# A nanobody against mitochondrial thioredoxin

The target was mitochondrial thioredoxin from Archelosauria.

Target sequence: MAQRLVLRRFLSISPQKLSVPLVSILSKVSAAPCYPRSLVPLTQITVPASIRTFSTTPVCRATFNIQDGSDFQDRVVNSQKPVVVDFHAQWCGPCKILGPRLEKMVAKQQGKVLMAKVDIDDHTDLAIEYEVSAVPTVLAMKNGDVVDKFVGIKDEDQLEAFLKKLIGA

Starting nanobody, numbered sequentially along the chain: QVQLVESGGGLVQAGGSLRLSCGASGTTFIIFEMGWYRQASGKQRELVASITSDGKQKYADSVKGRFTISRDNAKNTVYLQMNSLKPEDTAVYYCKAVELGPDGSLFYWGQGTQVTVSS

The two are predicted to dock like this:
């Protein structure tokens, strides 16, 4: 189970080779949004010292791919900010249009809303749980609850309205 | 709209074989992909095998060499030949179909069929 603990036993491998070369300021915000992967221990965050500046953290957090169910729980269900959840698939042509468009519109909200991307082929359980039977499907989530939803492609004006409703609600 | 009818599940001894079938009906667009997923008790549903309308196959690593997926495009029917079954193959097996549409894509699930492999 805690494969990390077991691996620790067997691997003392070139650990932290990553984190050592750089001034690891990273750890202070490691519990933070910029580390979407649960597989990265706090000490293995490879953030260049230059990122130490206060610059782009919100951009880094705005859009992320869901890695597993605990990732979804932590970053979407337990989020302190509203989250739009983009259910998509690699074989879905319309998804390739909507995804970048939605990312662009989310970025304009300057960190007031986050975007989680869920590949339905990698996360069939999430698609089932949220009753997603079409792609693209976007859920608006706030405080762990689905508060709005749409299916199919939307233009920028429609997406802006969708996001502002979520943020203002 | 699209309905998936599954058959072929049951109880079998380890080392045995089963063949699952799933037919899709009620389609108005192209069924791009059909496949089989399974869900063991307490676990997430996982891909077992899938096949596209042009014959591209995918298999989970755990079943490669033992399971074979095939498809009859005229009947929109997918088959899963399961050989050398192991107790860890015990699960509910679900059929999935992906229907391509003009503005998006729909996917459908069957009701599932139980496969139980006794040791």
């Amino acid at each position: 189970m805690a494969q990390r603990l077991v691996l620790r036993r067997f691997l003392s491998i070139s650990p932290q080779k990553l984190s050592v070369p750089l001034v690891s300021i990273l750890s202070k915000v490691s519990a933070a949004p910029c580390y979407p992967r649960s597989l990265v221990p706090l000490t293995q965050i490879t953030v260049p010292a230059s990122i130490r500046t206060f610059s782009t953290t919100p951009v880094c957090r705005a859009t992320f791919n869901i890695q597993d169910g605990s990732d979804f729980q932590d970053r979407v269900v337990n989020s302190q900010k509203p989250v739009v959840v983009d259910f998509h698939a690699q074989w879905c042509g319309p998804c390739k249009i909507l995804g970048p468009r939605l990312e662009k519109m989310v970025a304009k909200q300057q960190g007031k809303v986050l975007m989680a991307k869920v590949d339905i082929d990698d996360h069939t359980d999430l698609a089932i749980e949220y009753e997603v039977s079409a792609v693209p499907t976007v859920l608006a989530m706030k405080n762990g609850d689905v508060v709005d939803k749409f299916v199919g492609i939307k233009d920028e004006d429609q997406l802006e309205a969708f996001l502002k409703k979520l943020i203002g609600a | 709209q699209v309905q998936l009818v599954e058959s072929g599940g049951g109880l079998v001894q380890a080392g045995g074989s089963l063949r699952l079938s799933c037919g899709a009906s009620g389609t108005t667009f192209i069924i791009f992909e059909m496949g089989w997923y399974r869900q063991a008790s307490g676990k997430q549903r996982e891909l077992v095998a899938s096949i596209t309308s042009d014959g591209k196959q995918k298999y989970a690593d755990s079943v490669k060499g033992r399971f074979t997926i095939s498809r009859d495009n005229a009947k929109n029917t997918v088959y899963l030949q399961m050989n050398s079954l192991k107790p860890e193959d015990t699960a509910v097996y679900y059929c999935k179909a992906v229907e391509l549409g003009p503005d998006g894509s729909l996917f459908y699930w069957g009701q599932g069929t139980q496969v139980t492999v006794s040791s």

All structures and shifts in binding described here were predicted by computer, not measured.

## CDR1 and CDR3 along the target's loops

The first mutant carried p.Ser105Asn in CDR3. Ser105 lay against the target's Trp91 and shared a backbone hydrogen bond with its Val135. The change was predicted to be deleterious relative to the parent sequence, meaning the best design so far. No reliable binding geometry emerged, perhaps because asparagine was too bulky where the two backbones met.

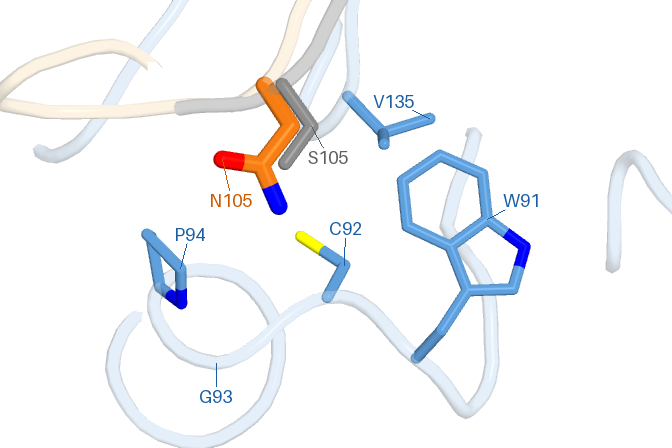
The p.Ser105Asn change near Trp91 and Val135, with the old side chain gray, the new one orange and target residues blue. Dashes in these pictures mark polar contacts in a single prediction; the text follows the consensus of the predictions, so the two can differ.

Next came p.Phe32Leu + p.Val98Ile + p.Phe107Tyr. Phe32 in CDR1 and Val98 in CDR3 both touched the target's Trp91. Phe107, also in CDR3, rested on target residues Ile120, Val132, Ser133 and Ala134, with a backbone hydrogen bond to Ser133. This mutant was a much poorer predicted binder. Its placement was uncertain, and no single change could be blamed.

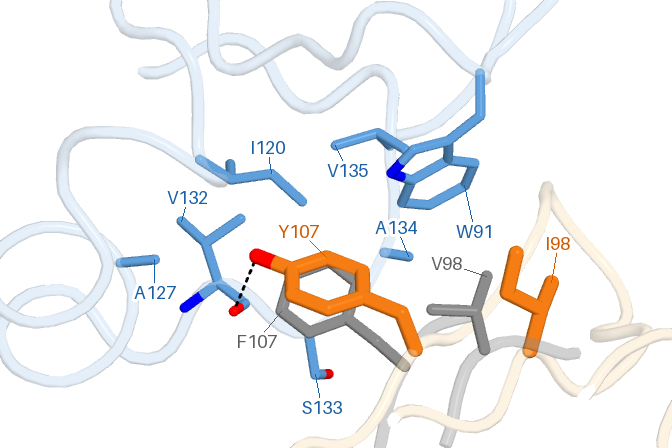
The p.Phe107Tyr and p.Val98Ile changes with target Trp91, Ile120 and Val132 to Val135.

On its own, p.Phe32Ile replaced the CDR1 ring beside the target's Trp91 with a branched aliphatic group. It was predicted to be deleterious. The complex could not be modelled with confidence, but isoleucine plausibly offered the indole less surface than a flat ring had.

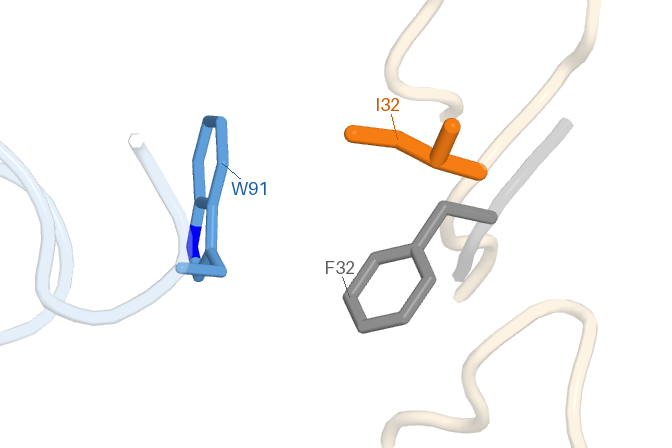
The p.Phe32Ile change beside target Trp91.

The combination p.Phe32Pro + p.Leu106Phe + p.Phe107Met altered the same Trp91 contact, the CDR3 leucine touching the target's Ala134, and the ring over its Ile120. The result was a poorer predicted binder, without a dependable docking position. Proline restricts the backbone and methionine is flexible, but their effects could not be separated from that of Phe106.

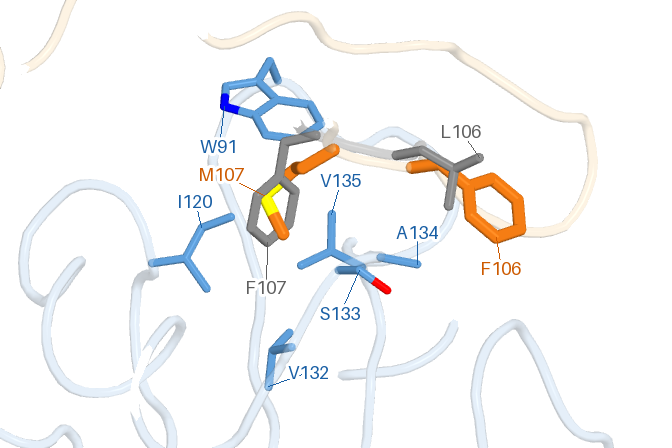
The p.Phe107Met and p.Leu106Phe changes near target Ile120, Ser133 and Ala134.

With p.Phe107Gln, an amide replaced the ring covering the target's Ile120 and Val132 to Ala134. This was predicted to be strongly deleterious. No trustworthy arrangement of the chains was found, probably because a polar group suited this largely nonpolar patch badly.

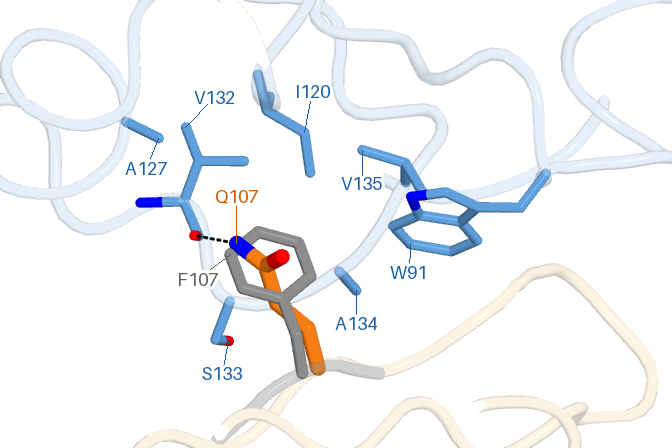
The p.Phe107Gln change with target Ile120 and Val132 to Val135.

Another mutant, p.Phe107Ser, put a small hydroxyl side chain over the same patch. It was a far poorer predicted binder, again with an unresolved binding mode. Serine presumably left exposed the surface that phenylalanine had buried. The parent sequence was still the starting nanobody.

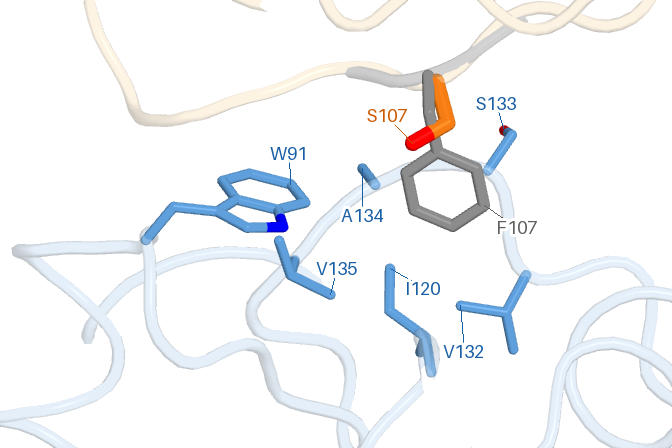
The p.Phe107Ser mutant laid onto the parent sequence's pose, near target Ile120, Ser133 and Ala134.

## The middle of CDR3 and the surroundings of Trp91

Gly104 in CDR3 only grazed the target's Pro94 and Val135, and p.Gly104Phe gave it a large side chain. The change was predicted to be strongly beneficial, and the mutant became the parent sequence. Phe104 reached Val151 on a target strand, although the nanobody's framework Trp109 lost contact with the target's Ile128. Burying additional nonpolar surface was the likely advantage.

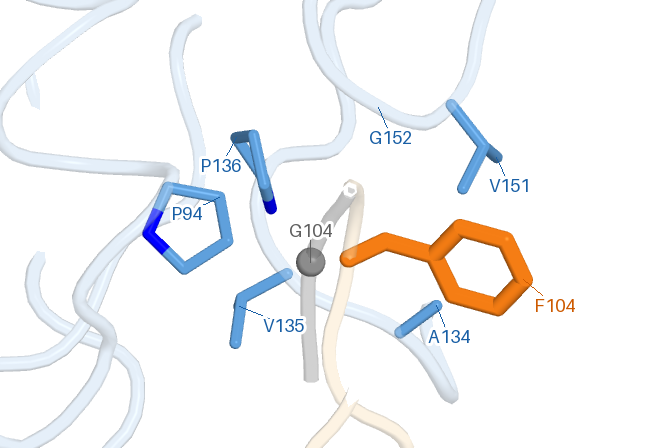
The p.Gly104Phe change near target Pro94, Val135 and Val151, with the old binder laid onto the new pose.

On this background, p.Phe32Leu removed the CDR1 ring from the target's Trp91. The mutant was a poorer predicted binder. Leu32 made no consistent contact with the target, which suggested, as isoleucine had, that hydrophobicity alone was insufficient here.

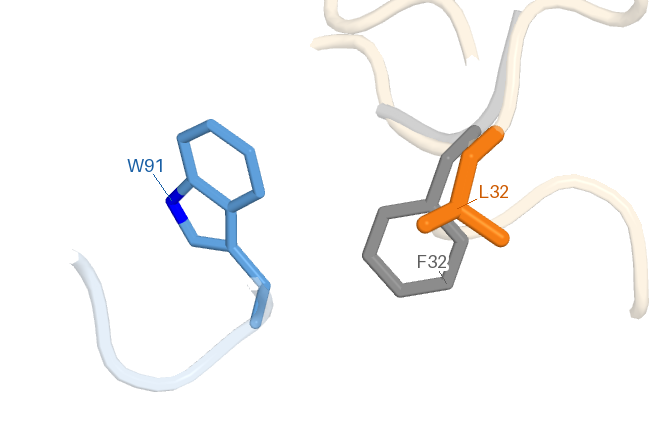
The p.Phe32Leu change beside target Trp91.

The p.Phe107Ser change was then repeated with Phe104 present, again removing the ring from the target's Ile120 and Val132 to Ala134. It was predicted to be highly deleterious. Ser107 kept the backbone hydrogen bond to Ser133 but lost all the packing, so the side chain's nonpolar bulk appeared to be what mattered.

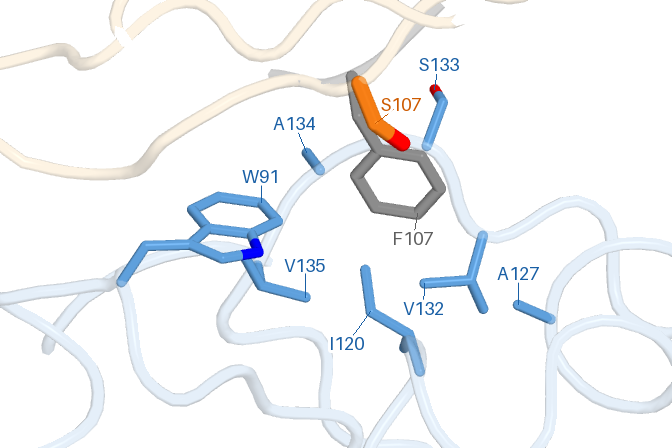
The p.Phe107Ser change with target Ile120 and Val132 to Val135.

In p.Phe32Trp, the CDR1 ring against the target's Trp91 was enlarged. This gave a better predicted binder and was carried forward. Trp32 had the same partner, and its broader face probably covered more of it. That reading also fitted the losses with leucine and isoleucine.

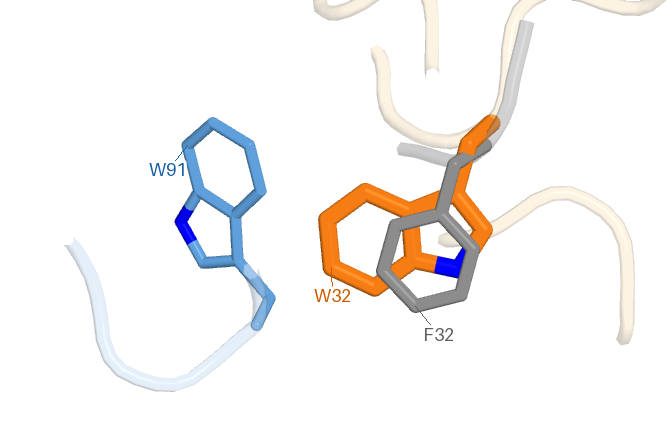
The p.Phe32Trp change beside target Trp91.

Three CDR3 changes came together in p.Val98Arg + p.Gly101Asn + p.Leu106Phe. On the target, Val98 had touched Trp91, Gly101 had brushed Pro94, and Leu106 had met Ala134. The set was predicted to be strongly deleterious and yielded no credible complex. A charge in the nonpolar cluster or the loss of glycine's flexibility could have contributed, but neither was tested alone.

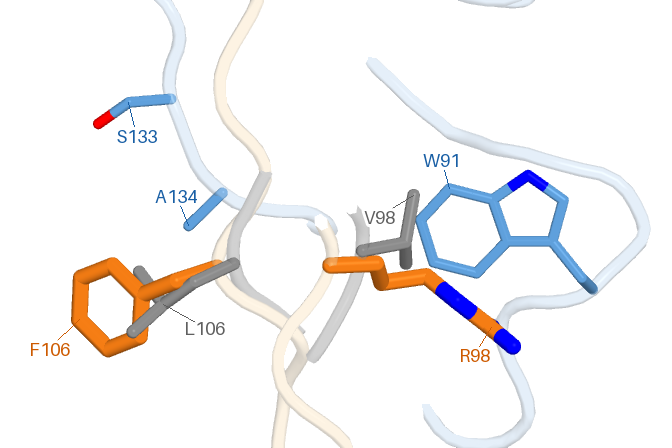
The p.Leu106Phe and p.Val98Arg changes with target Trp91, Ser133 and Ala134.

Leu100 in CDR3 also leaned on the target's Trp91, and p.Leu100Phe made it aromatic. The mutant was a much poorer predicted binder. Phe100 still touched Trp91, so the contacts did not explain the loss. A rigid ring may have fitted poorly among the other side chains gathered there.

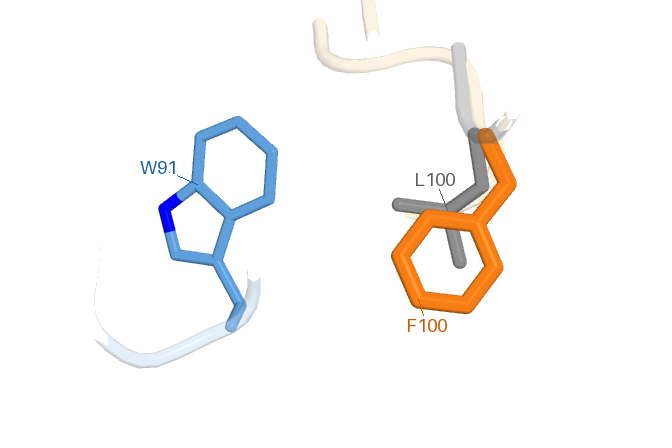
The p.Leu100Phe change beside target Trp91.

The p.Phe104Tyr change added a hydroxyl to the CDR3 ring, which by then lay over the target's Val151 and Gly152. It was predicted to be neutral, and Phe104 was retained. Tyr104 kept both contacts, suggesting that the ring did the work and the hydroxyl was merely accommodated.

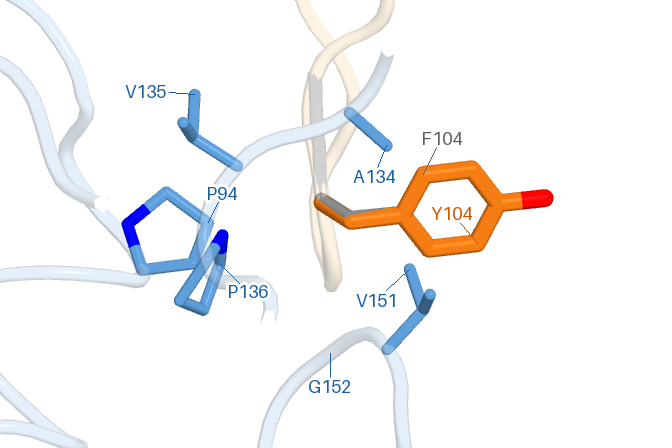
The p.Phe104Tyr change near target Pro136, Val151 and Gly152.

## CDR3 from Ile153 to the Ile120 patch

The next mutant was p.Val98Ile + p.Pro102Asp + p.Phe107Ile. Val98 adjoined the target's Trp91, Pro102 skimmed its Pro94 and Ile153, and Phe107 covered the patch around its Ile120. Together the changes were predicted to be beneficial, and all three entered the parent sequence.

Ile98 stayed against Trp91, and Asp102 remained peripheral. Ile107 kept Ile120, Ser133, Ala134 and the backbone hydrogen bond, while exchanging Val132 for Trp91 and Val135. Neighboring Leu106 drew back from the target's Ala134. The branched side chain at 107 may have fitted better between the target's loops, but no change could be credited individually.

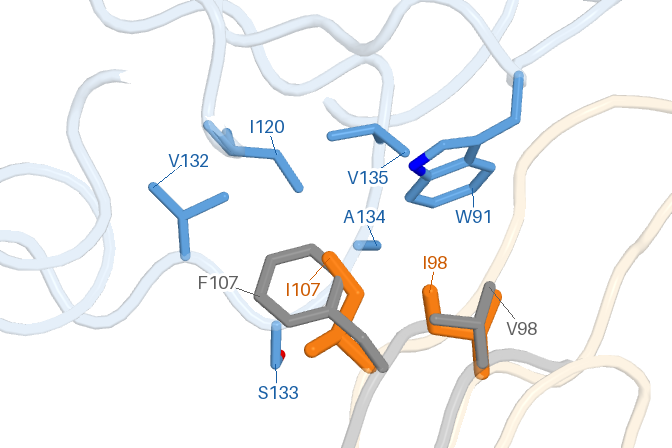
The p.Phe107Ile and p.Val98Ile changes with target Trp91, Ile120 and Val132 to Val135.

In p.Asp103Lys + p.Phe104Leu + p.Ile107Val, the replaced residues were an aspartate whose backbone bonded to the target's Ile153, the ring over its Val151 and Gly152, and the isoleucine spanning its Trp91 and Ile120. This was a poorer predicted binder.

Lys103 and Leu104 preserved their predecessors' contacts, whereas Val107 retained only Trp91 and the backbone bond to Ser133. Leu106 regained the target's Ala134, and framework Gln44 lost its hydrogen bond to the target's Asp125. Valine's shorter reach was a plausible cause, although the other changes could have contributed.

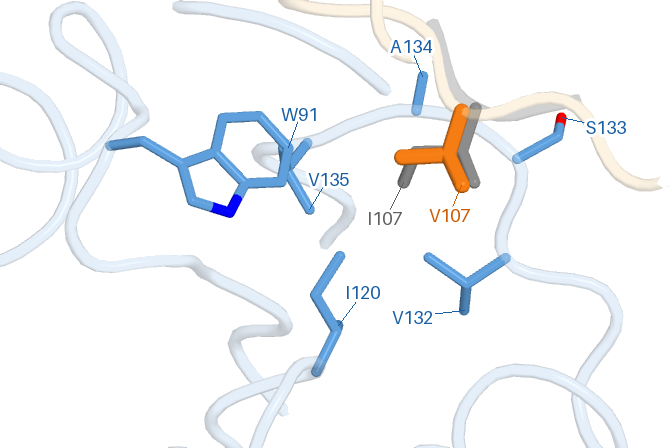
The p.Ile107Val change with target Trp91, Ile120 and Val132 to Val135.

The single change p.Asp103Ala trimmed the residue whose backbone bonded to the target's Ile153. Its predicted effect was neutral, so Asp103 stayed. Ala103 lacked that bond and made only glancing contact with target Pro94, Pro136, Gly152 and Ile153. Neither the carboxylate nor the bond seemed essential.

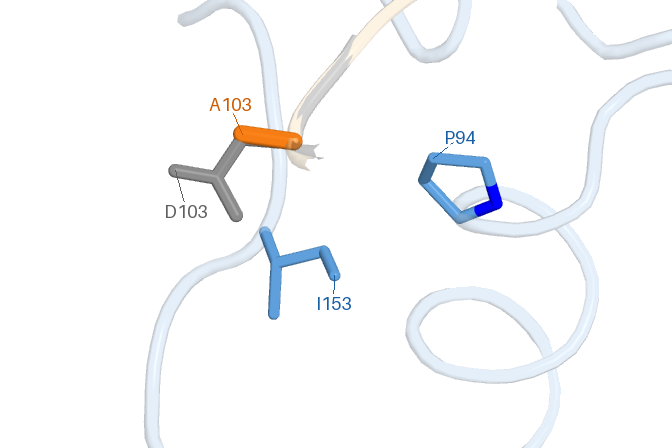
The p.Asp103Ala change near target Pro94 and Ile153.

Gly101, Leu106 and Ile107 were replaced in p.Gly101Leu + p.Leu106Ser + p.Ile107Asn. The glycine lightly touched the target's Pro94, the leucine skirted its Ser133 and Ala134, and the isoleucine filled the site between its Trp91 and Ile120. The mutant was a far poorer predicted binder and could not be placed reliably. Polar Asn107 was a likely contributor, given the glutamine and serine results, but it was not isolated.

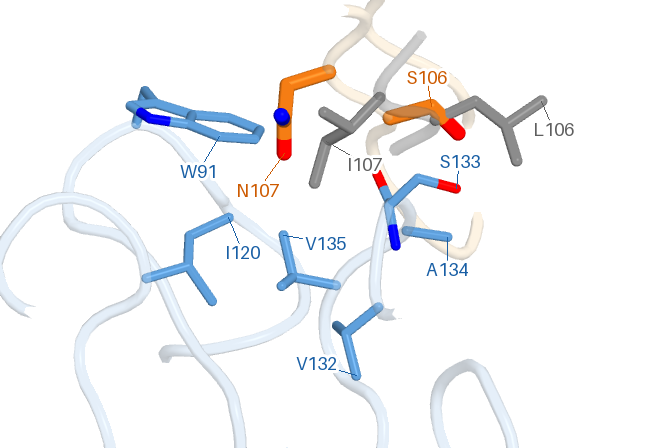
The p.Ile107Asn and p.Leu106Ser changes with target Trp91, Ile120, Ser133 and Ala134.

With p.Ile107Tyr, a phenol replaced the side chain touching the target's Trp91, Ile120 and Ser133 to Val135. The change was predicted to be strongly deleterious. Tyr107 lost Val135 but kept the rest, and added packing against Val132 and a hydrogen bond to its backbone. Leu106 returned to the target's Ala134.

In the framework, however, Gln44 lost both its packing and its hydrogen bond with the target's Asp125, and Arg45 left the target's Ile128. The longer side chain may have shifted the nanobody away from this helix, at a cost the local gains could not repay.

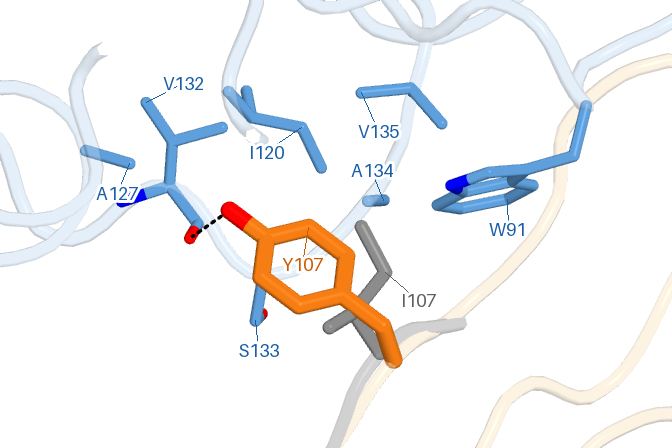
The p.Ile107Tyr change near target Trp91, Ile120 and Val132, with the old binder laid onto the new pose.

## The whole interface

The best design carried p.Phe32Trp + p.Val98Ile + p.Pro102Asp + p.Gly104Phe + p.Phe107Ile. It was a far better predicted binder than the starting nanobody, and its interface was modelled with confidence.

Final sequence: QVQLVESGGGLVQAGGSLRLSCGASGTTFIIWEMGWYRQASGKQRELVASITSDGKQKYADSVKGRFTISRDNAKNTVYLQMNSLKPEDTAVYYCKAIELGDDFSLIYWGQGTQVTVSS

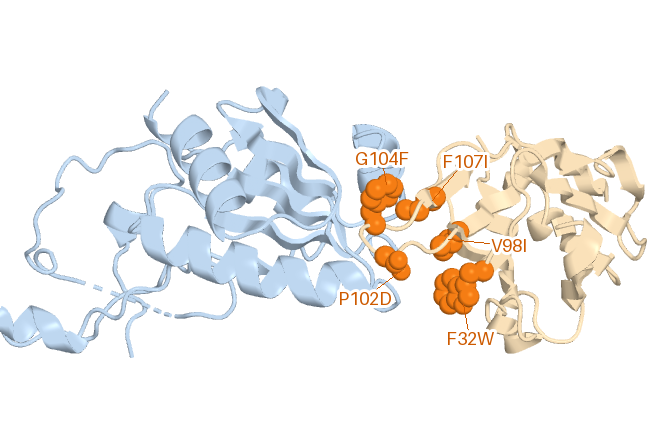
The final complex, with the target pale blue, the nanobody pale orange and side chains that differ from the start as orange spheres.

The predictions favored a nonpolar cluster around the target's Trp91, formed by nanobody Trp32, Ile98, Leu100 and Ile107 together with the small Ser105. Position 32 did best with a broad aromatic ring, while position 100 preferred leucine to phenylalanine. At 104, phenylalanine and tyrosine served about equally over the target's Val151 and Gly152. Position 107 needed a substantial hydrophobic side chain, with isoleucine in the best design and phenylalanine workable. Position 103 tolerated alanine.

Backbone hydrogen bonds joined nanobody positions 105 and 107 to the target's Val135 and Ser133. Lys96 formed a salt bridge with the target's Asp121, and framework Tyr37, Gln44, Arg45 and Trp109 lined the helix bearing its Thr124, Asp125 and Ile128. Those five nanobody residues were never varied, so their individual importance remained unknown.

The predictions argued against aliphatic residues at 32, phenylalanine at 100, a bare glycine at 104, asparagine at 105, and small or polar side chains at 107. They also disfavored tyrosine at 107, where a new hydrogen bond came with the loss of framework contacts elsewhere.